# Reading a minibinder interface, swap by swap

The starting design is a helical minibinder of 87 residues, modelled against a DUF6950 domain-containing protein. All structures and binding outcomes here come from calculation, not from experiment.

Starting design: MSEKMKERVEVLKKLSRSELEKLYIILSGLYPSLETGEEVEDGDELIKKYFSPESAKAILKIMESIAAMGSESDIKELVDQIGKLLQ

Target, possibly one domain of the full protein: MFEKVKEVVEDYKGKDHVRGLRDCNLMVLKIFDEENYEKMRGRYSTITGGIRASKRAYGVVSMYEYLVKNNDFKEVPKDFIQPFDVIAFPESHNIYLCLGQLWFGVNDFDEFGVISPSDYADGNYMIFRKE

Target residues are always identified as such; all others belong to the binder. Leu30 and Leu34 of helix 2 lie against target Arg52, which also pairs with Glu39. Asp42, Gly43 and Asp44, at the entrance to helix 3, meet target Thr46, Ile47 and Thr48. Helix 4 runs past target Ile47 and Ile51 toward target Tyr64 and Pro90. Beyond a short loop, Glu72 forms a salt bridge with target Lys55.

## Lys4→Ser, Ser33→Tyr and Ala68→Asn

Q: What happens with Lys4→Ser in helix 1, Ser33→Tyr in helix 2 and Ala68→Asn in helix 4?

A: Predicted affinity is lower, so the start remains the current lead. Tyr33 adds hydrogen bonds to target Arg52 and Arg56, while Ser4 gives up only glancing contacts. Asn68 keeps alanine's backbone hydrogen bond to target Tyr64 and its packing against target His93. These contacts do not explain the loss.

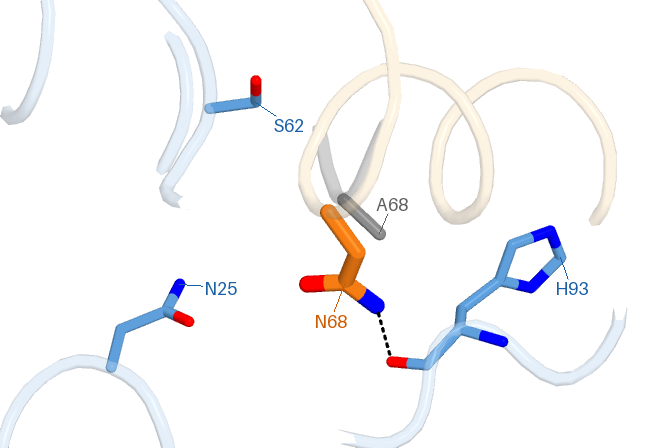
Ala68→Asn near target Asn25, Ser62 and His93, with the old side chain gray, the new one orange and target residues blue. Throughout, dashed lines are the polar contacts of just the one model drawn; the discussion ignores those that don't recur across predictions.

## Met69→Tyr and Gly70→Asn

Q: How does the end of helix 4 respond to Met69→Tyr and Gly70→Asn?

A: The predicted loss is large. Met69 rests against target Tyr64 and Pro90, and the Gly70 backbone bonds to target Ser62, but the variant cannot be placed reliably. Either larger residue might disturb this corner.

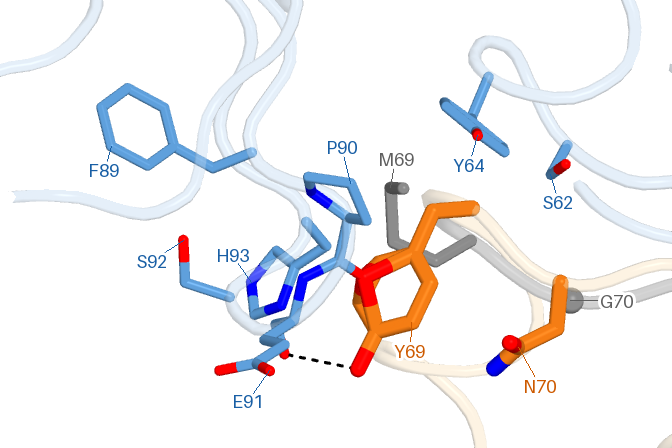
Met69→Tyr and Gly70→Asn near target Ser62, Tyr64, Pro90 and His93.

## Phe51→Leu

Q: What does Phe51→Leu do in the loop before helix 4?

A: It brings a predicted gain, and this variant becomes the current lead. Neither side chain has a lasting contact with the target, and Leu60 even loses its packing against target Ile47. Leucine may suit the binder's own fold better, but the interface offers no explanation.

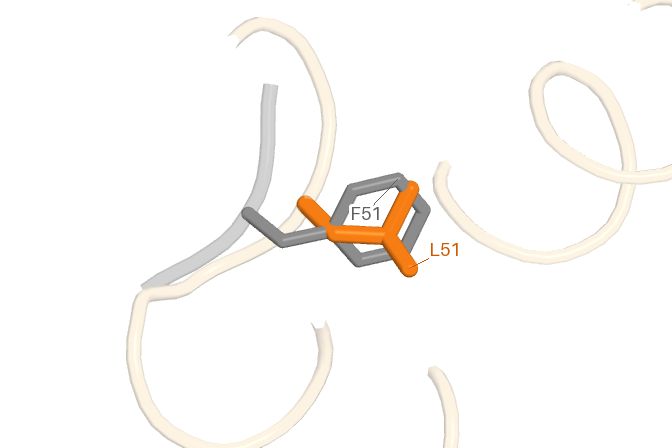
Phe51→Leu, with no target residue near enough to draw.

## Glu64→Ile and Ser71→Lys

Q: What follows from Glu64→Ile in helix 4 and Ser71→Lys in the next loop?

A: The variant is predicted to bind more weakly. Ile64 touches target Ile47 and His93 but cannot replace glutamate's salt bridge to target Arg19. Lys71 lies against target Glu65, which serine only brushes, and Asp44 loses packing with target Thr48. The missing charge pair is a plausible cost.

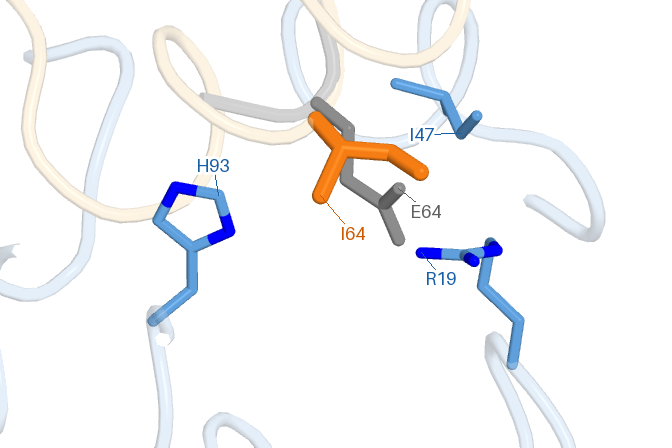
Glu64→Ile beside target Arg19, Ile47 and His93.

## Glu38→Asp and Ile66→Leu

Q: How do Glu38→Asp in a loop and Ile66→Leu in helix 4 compare with the current lead?

A: Predicted affinity is about the same, and neither swap is kept. Asp38 drops a faint contact with target Arg52, and Leu66 grazes target Val61 and Ser62 as isoleucine does. Both swaps preserve the chemistry of lightly engaged positions.

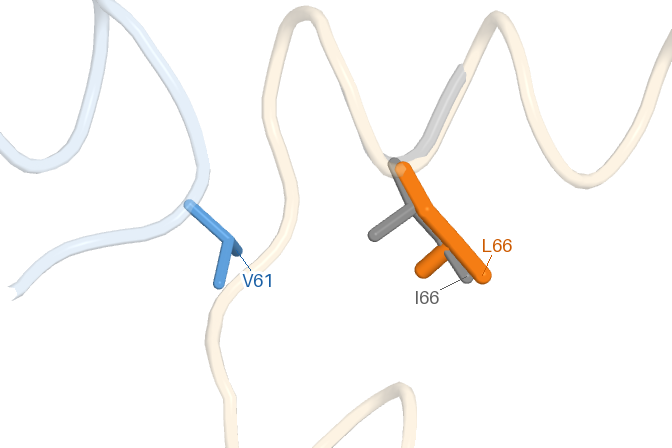
Ile66→Leu next to target Val61.

## Asp44→Glu and Ala67→Leu

Q: What comes of enlarging two interface residues, with Asp44→Glu and Ala67→Leu?

A: The pair is expected to hurt. Asp44 hydrogen-bonds to the backbone of target Ile47 and Thr48, and to that threonine's side chain. Glu44 loses much of the hold on target Thr48, perhaps because its longer reach misplaces the carboxylate. Leu67 extends alanine's contact with target Ile51 to target Ile47 and Gly50, and adds a backbone bond with target Met63, yet the variant as a whole falls behind.

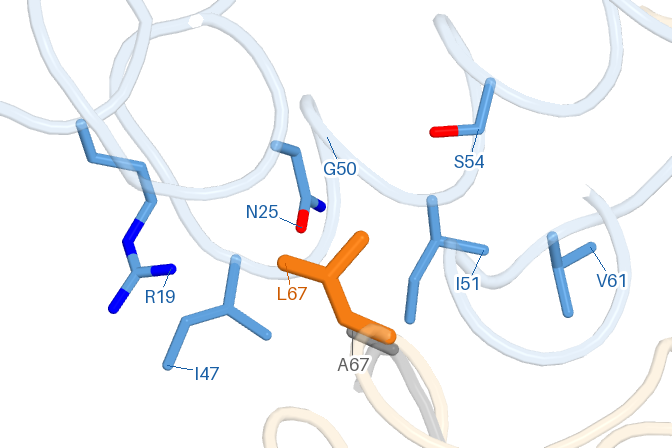
Ala67→Leu among target residues including Ile47, Gly50 and Ile51.

## Leu30→Lys and Glu72→Pro

Q: What about Leu30→Lys in helix 2 with Glu72→Pro in helix 5?

A: They are strongly disfavored by the calculation, which finds no trustworthy arrangement of the complex. In the current lead, Leu30 packs against target Thr48 and Arg52, and Glu72 pairs with target Lys55. Lysine could repel the arginine, while proline removes a charge partner and restricts the backbone.

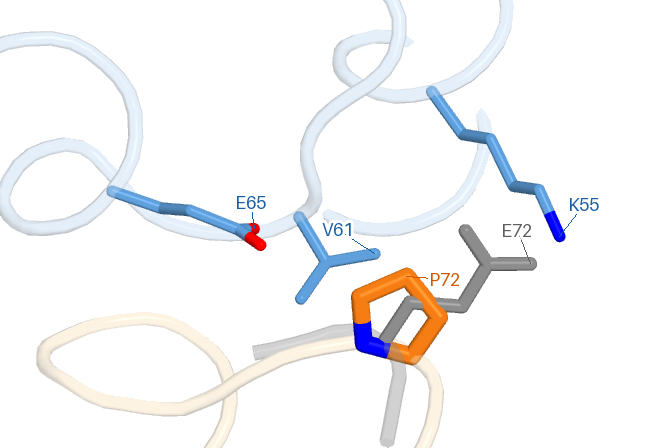
Glu72→Pro near target Lys55, Val61 and Glu65.

## Glu35→Phe, Met69→Ile and Ile75→Glu

Q: Where do Glu35→Phe, Met69→Ile and Ile75→Glu take the design?

A: Predicted affinity is far lower, and the variant's placement is uncertain. Beforehand, Glu35 has no stable target contact, Met69 meets target Tyr64 and Pro90, and Ile75 touches target Ile51. A charge at that last nonpolar contact may be costly, as may a branched residue at position 69, but the effects cannot be separated.

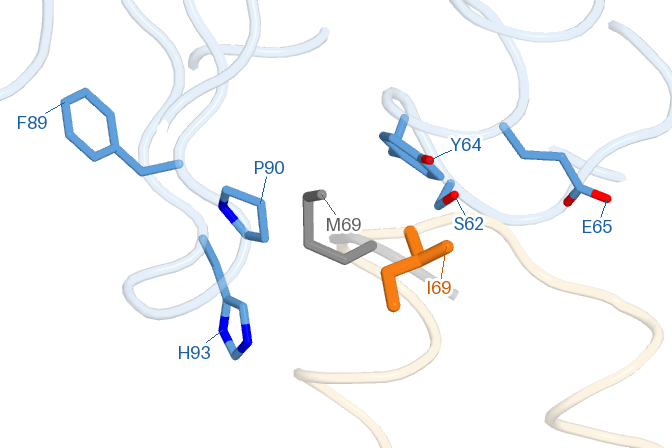
Met69→Ile, with the variant overlaid on the earlier design's pose, near target Tyr64, Phe89 and Pro90.

## Glu64→Asp

Q: What does Glu64→Asp do on its own?

A: Predicted binding is essentially unchanged, and Glu64 stays. Aspartate keeps both the salt bridge to target Arg19 and the contact with target Ile47. Alongside the isoleucine variant, this suggests that charge matters more than length here.

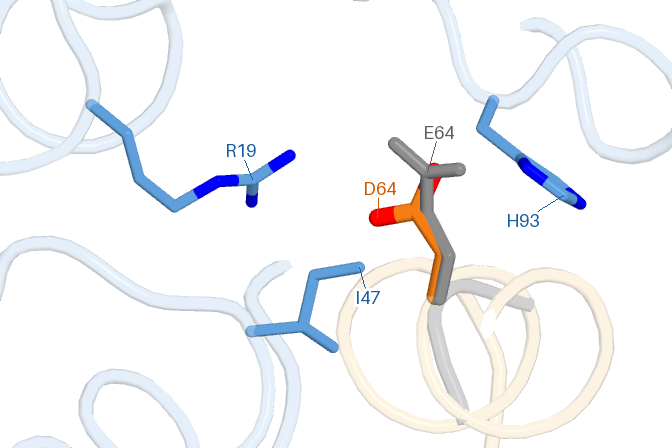
Glu64→Asp beside target Arg19, Ile47 and His93.

## Lys4→Val, Asp42→Leu and Gly43→Tyr

Q: How does Lys4→Val fare with Asp42→Leu and Gly43→Tyr at the entrance to helix 3?

A: The result is a large predicted loss. Leu42 gives up aspartate's hydrogen bond and packing with target Thr46. Tyr43 leans on target Thr48 but lacks glycine's backbone bond to it, and Val4 loses a marginal touch on target Pro90. New contacts elsewhere, including a salt bridge from Glu35 to target Lys55, apparently cannot replace this polar fit.

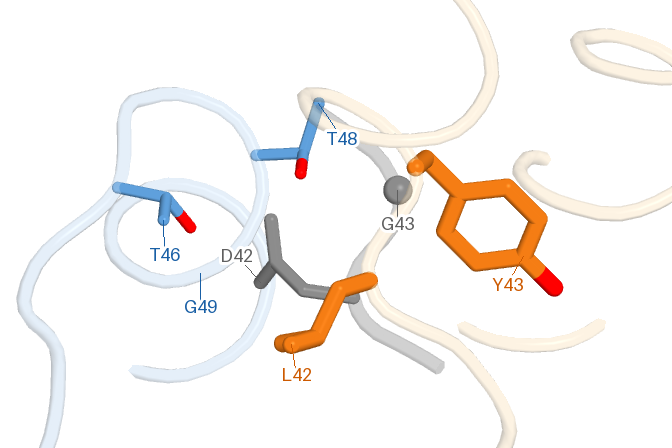
Asp42→Leu and Gly43→Tyr beside target Thr46, Thr48 and Gly49.

## Gly29→Ala, Lys61→Glu and Met69→Phe

Q: What happens when Gly29→Ala in helix 2 joins Lys61→Glu and Met69→Phe in helix 4?

A: The variant is predicted to bind more tightly, and all three swaps enter the current lead. Phe69 keeps methionine's partners and also reaches target Ala88, Phe89 and His93. Ala29 loses glycine's backbone bond to target Arg52, while Ser33 gains a hydrogen bond to that arginine. Position 61 stays clear of the target. Broader packing or a steadier helix 2 could contribute, but no swap is isolated.

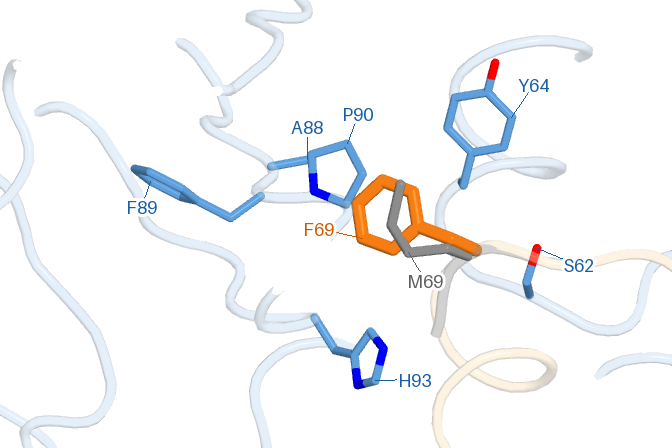
Met69→Phe near target Tyr64, Ala88, Phe89, Pro90 and His93.

## Glu39→Asp

Q: What is the effect of shortening a loop residue with Glu39→Asp?

A: The calculation has no real preference, so Glu39 remains. Its salt bridge to target Arg52 dwindles to a faint contact with aspartate, and Asp42 loses a hydrogen bond to target Thr48. This charge pair seems dispensable, perhaps because the arginine has other partners.

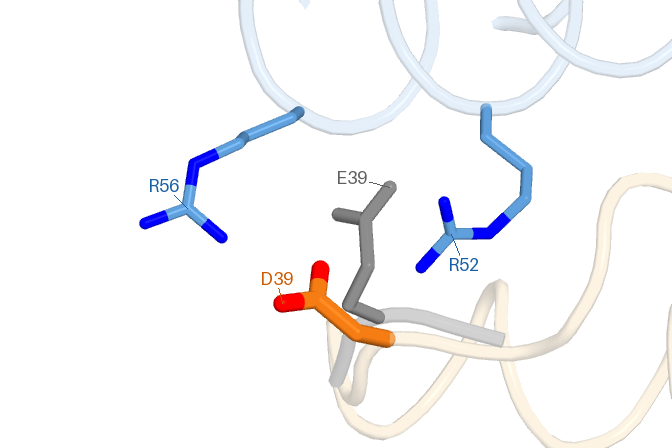
Glu39→Asp near target Arg52 and Arg56.

## Val40→Glu and Leu60→Pro

Q: What do Val40→Glu in that loop and Leu60→Pro in helix 4 produce?

A: They are expected to hurt greatly. Neither residue at position 40 holds a target contact here. Pro60 only skims target Ile47, where leucine packs, and Ser33 loses its bond to target Arg52. Proline lacks the backbone hydrogen a helix needs, so distortion of helix 4 is a likely cause.

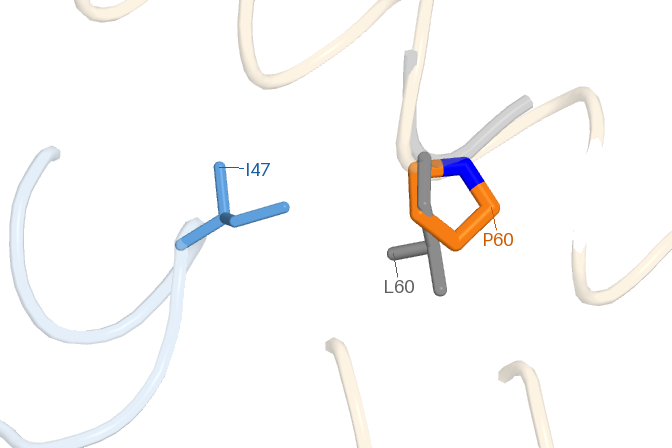
Leu60→Pro beside target Ile47.

## Gly70→Asn

Q: How does Gly70→Asn behave alone?

A: Binding is predicted to be much weaker. The backbone bond to target Ser62 survives, but Phe69 trades target His93 for target Met126, and Leu30 leaves target Thr48. Glycine may permit a turn that sets the neighboring helices in place. This swap could also account for the earlier result with Tyr69, leaving tyrosine's own effect unknown.

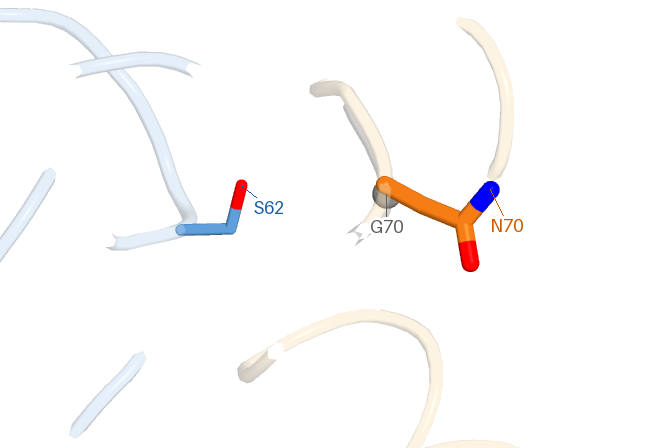
Gly70→Asn next to target Ser62.

## Ser65→Leu and Gly70→Tyr

Q: And what of Ser65→Leu in helix 4 together with Gly70→Tyr?

A: Predicted affinity falls sharply. Leu65 exchanges serine's hydrogen bond to target His93 for packing against target Ser92. Tyr70 retains the bond to target Ser62 and adds one to the backbone of target Pro90, yet Phe69 changes partners just as it does with Asn70. That shared shift points toward a need for glycine, although Leu65 may contribute.

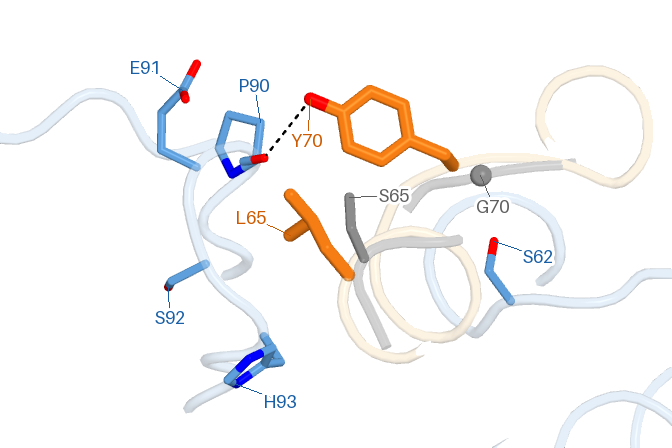
Gly70→Tyr and Ser65→Leu near target Ser62, Pro90, Ser92 and His93.

## Pro32→Asn and Phe69→Met

Q: What results from Pro32→Asn in helix 2 with the reversal Phe69→Met?

A: The pair is favored by the calculation and gives the new current lead. Met69 returns to the smaller patch of target Tyr64 and Pro90, Ile75 gains contact with target Ile51, and Asp42 loses its bond to target Thr48. Position 32 has no persistent target contact either way. Removing proline may relax helix 2, though the contacts leave the cause open.

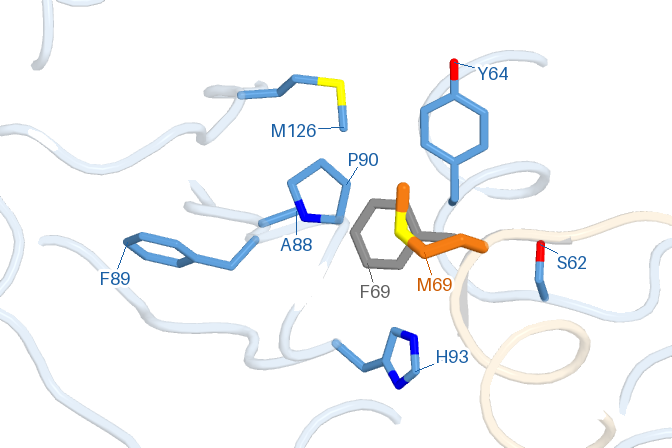
Phe69→Met near target Tyr64, Phe89, Pro90 and His93.

## Val11→Ile and Met69→Phe

Q: With Asn32 in place, what do Val11→Ile in helix 1 and Met69→Phe do?

A: Predicted affinity holds about level, and the current lead stands. Position 11 stays off the interface, while Phe69 adds target Ala88 and Phe89 to methionine's contacts. Unless Ile11 masks a difference, the two side chains serve similarly at position 69, suggesting that the earlier gains owe more to the accompanying swaps.

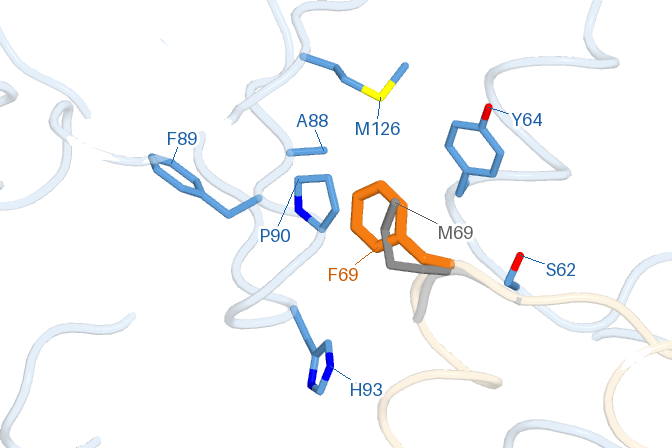
Met69→Phe near target Tyr64, Ala88, Phe89 and Pro90.

## The final design

The best design overall comes from the Pro32→Asn and Phe69→Met variant, and it is predicted to bind far more tightly than the start. Its net swaps are Gly29→Ala, Pro32→Asn, Phe51→Leu and Lys61→Glu. None of these new residues steadily touches the target, so the benefit may come through the binder's own shape.

Final design: MSEKMKERVEVLKKLSRSELEKLYIILSALYNSLETGEEVEDGDELIKKYLSPESAKAILEIMESIAAMGSESDIKELVDQIGKLLQ

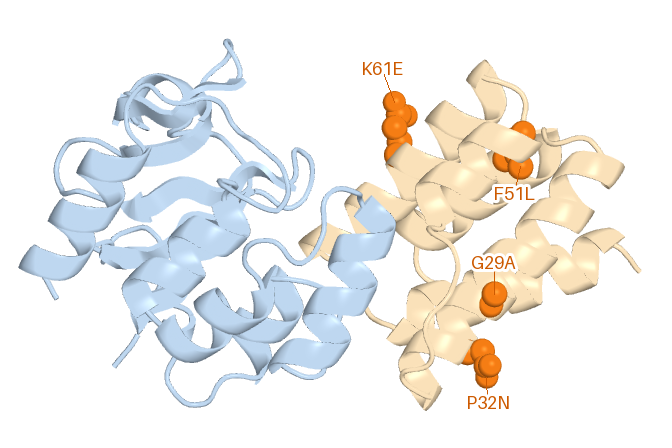
The final complex, with the target pale blue, the binder pale orange and side chains that differ from the start as orange spheres.

## What this target wants

The predictions favor a compact polar patch of Asp42, Gly43 and Asp44 against target Thr46, Ile47 and Thr48. They also favor glycine at position 70 beside target Ser62, the clearest requirement shown by a lone swap. Either acidic residue serves at position 64 opposite target Arg19, and methionine or phenylalanine suits position 69 against target Tyr64 and Pro90.

The preferred model also keeps nonpolar contacts: Leu30 and Leu34 along target Arg52, Leu60 on target Ile47, and Ala67 and Ile75 on target Ile51. Glu72 supplies a partner for target Lys55. Support for these comes from modelled contacts and combined swaps, so their individual weights are uncertain.

The calculations disfavor variants that put proline into the contacting helices, charge into the nonpolar contacts, or extra bulk at positions 42 to 44 and 70. Extra contacts alone do not reliably raise predicted affinity, and the residues that shape the binder deserve as much attention as those that touch the target.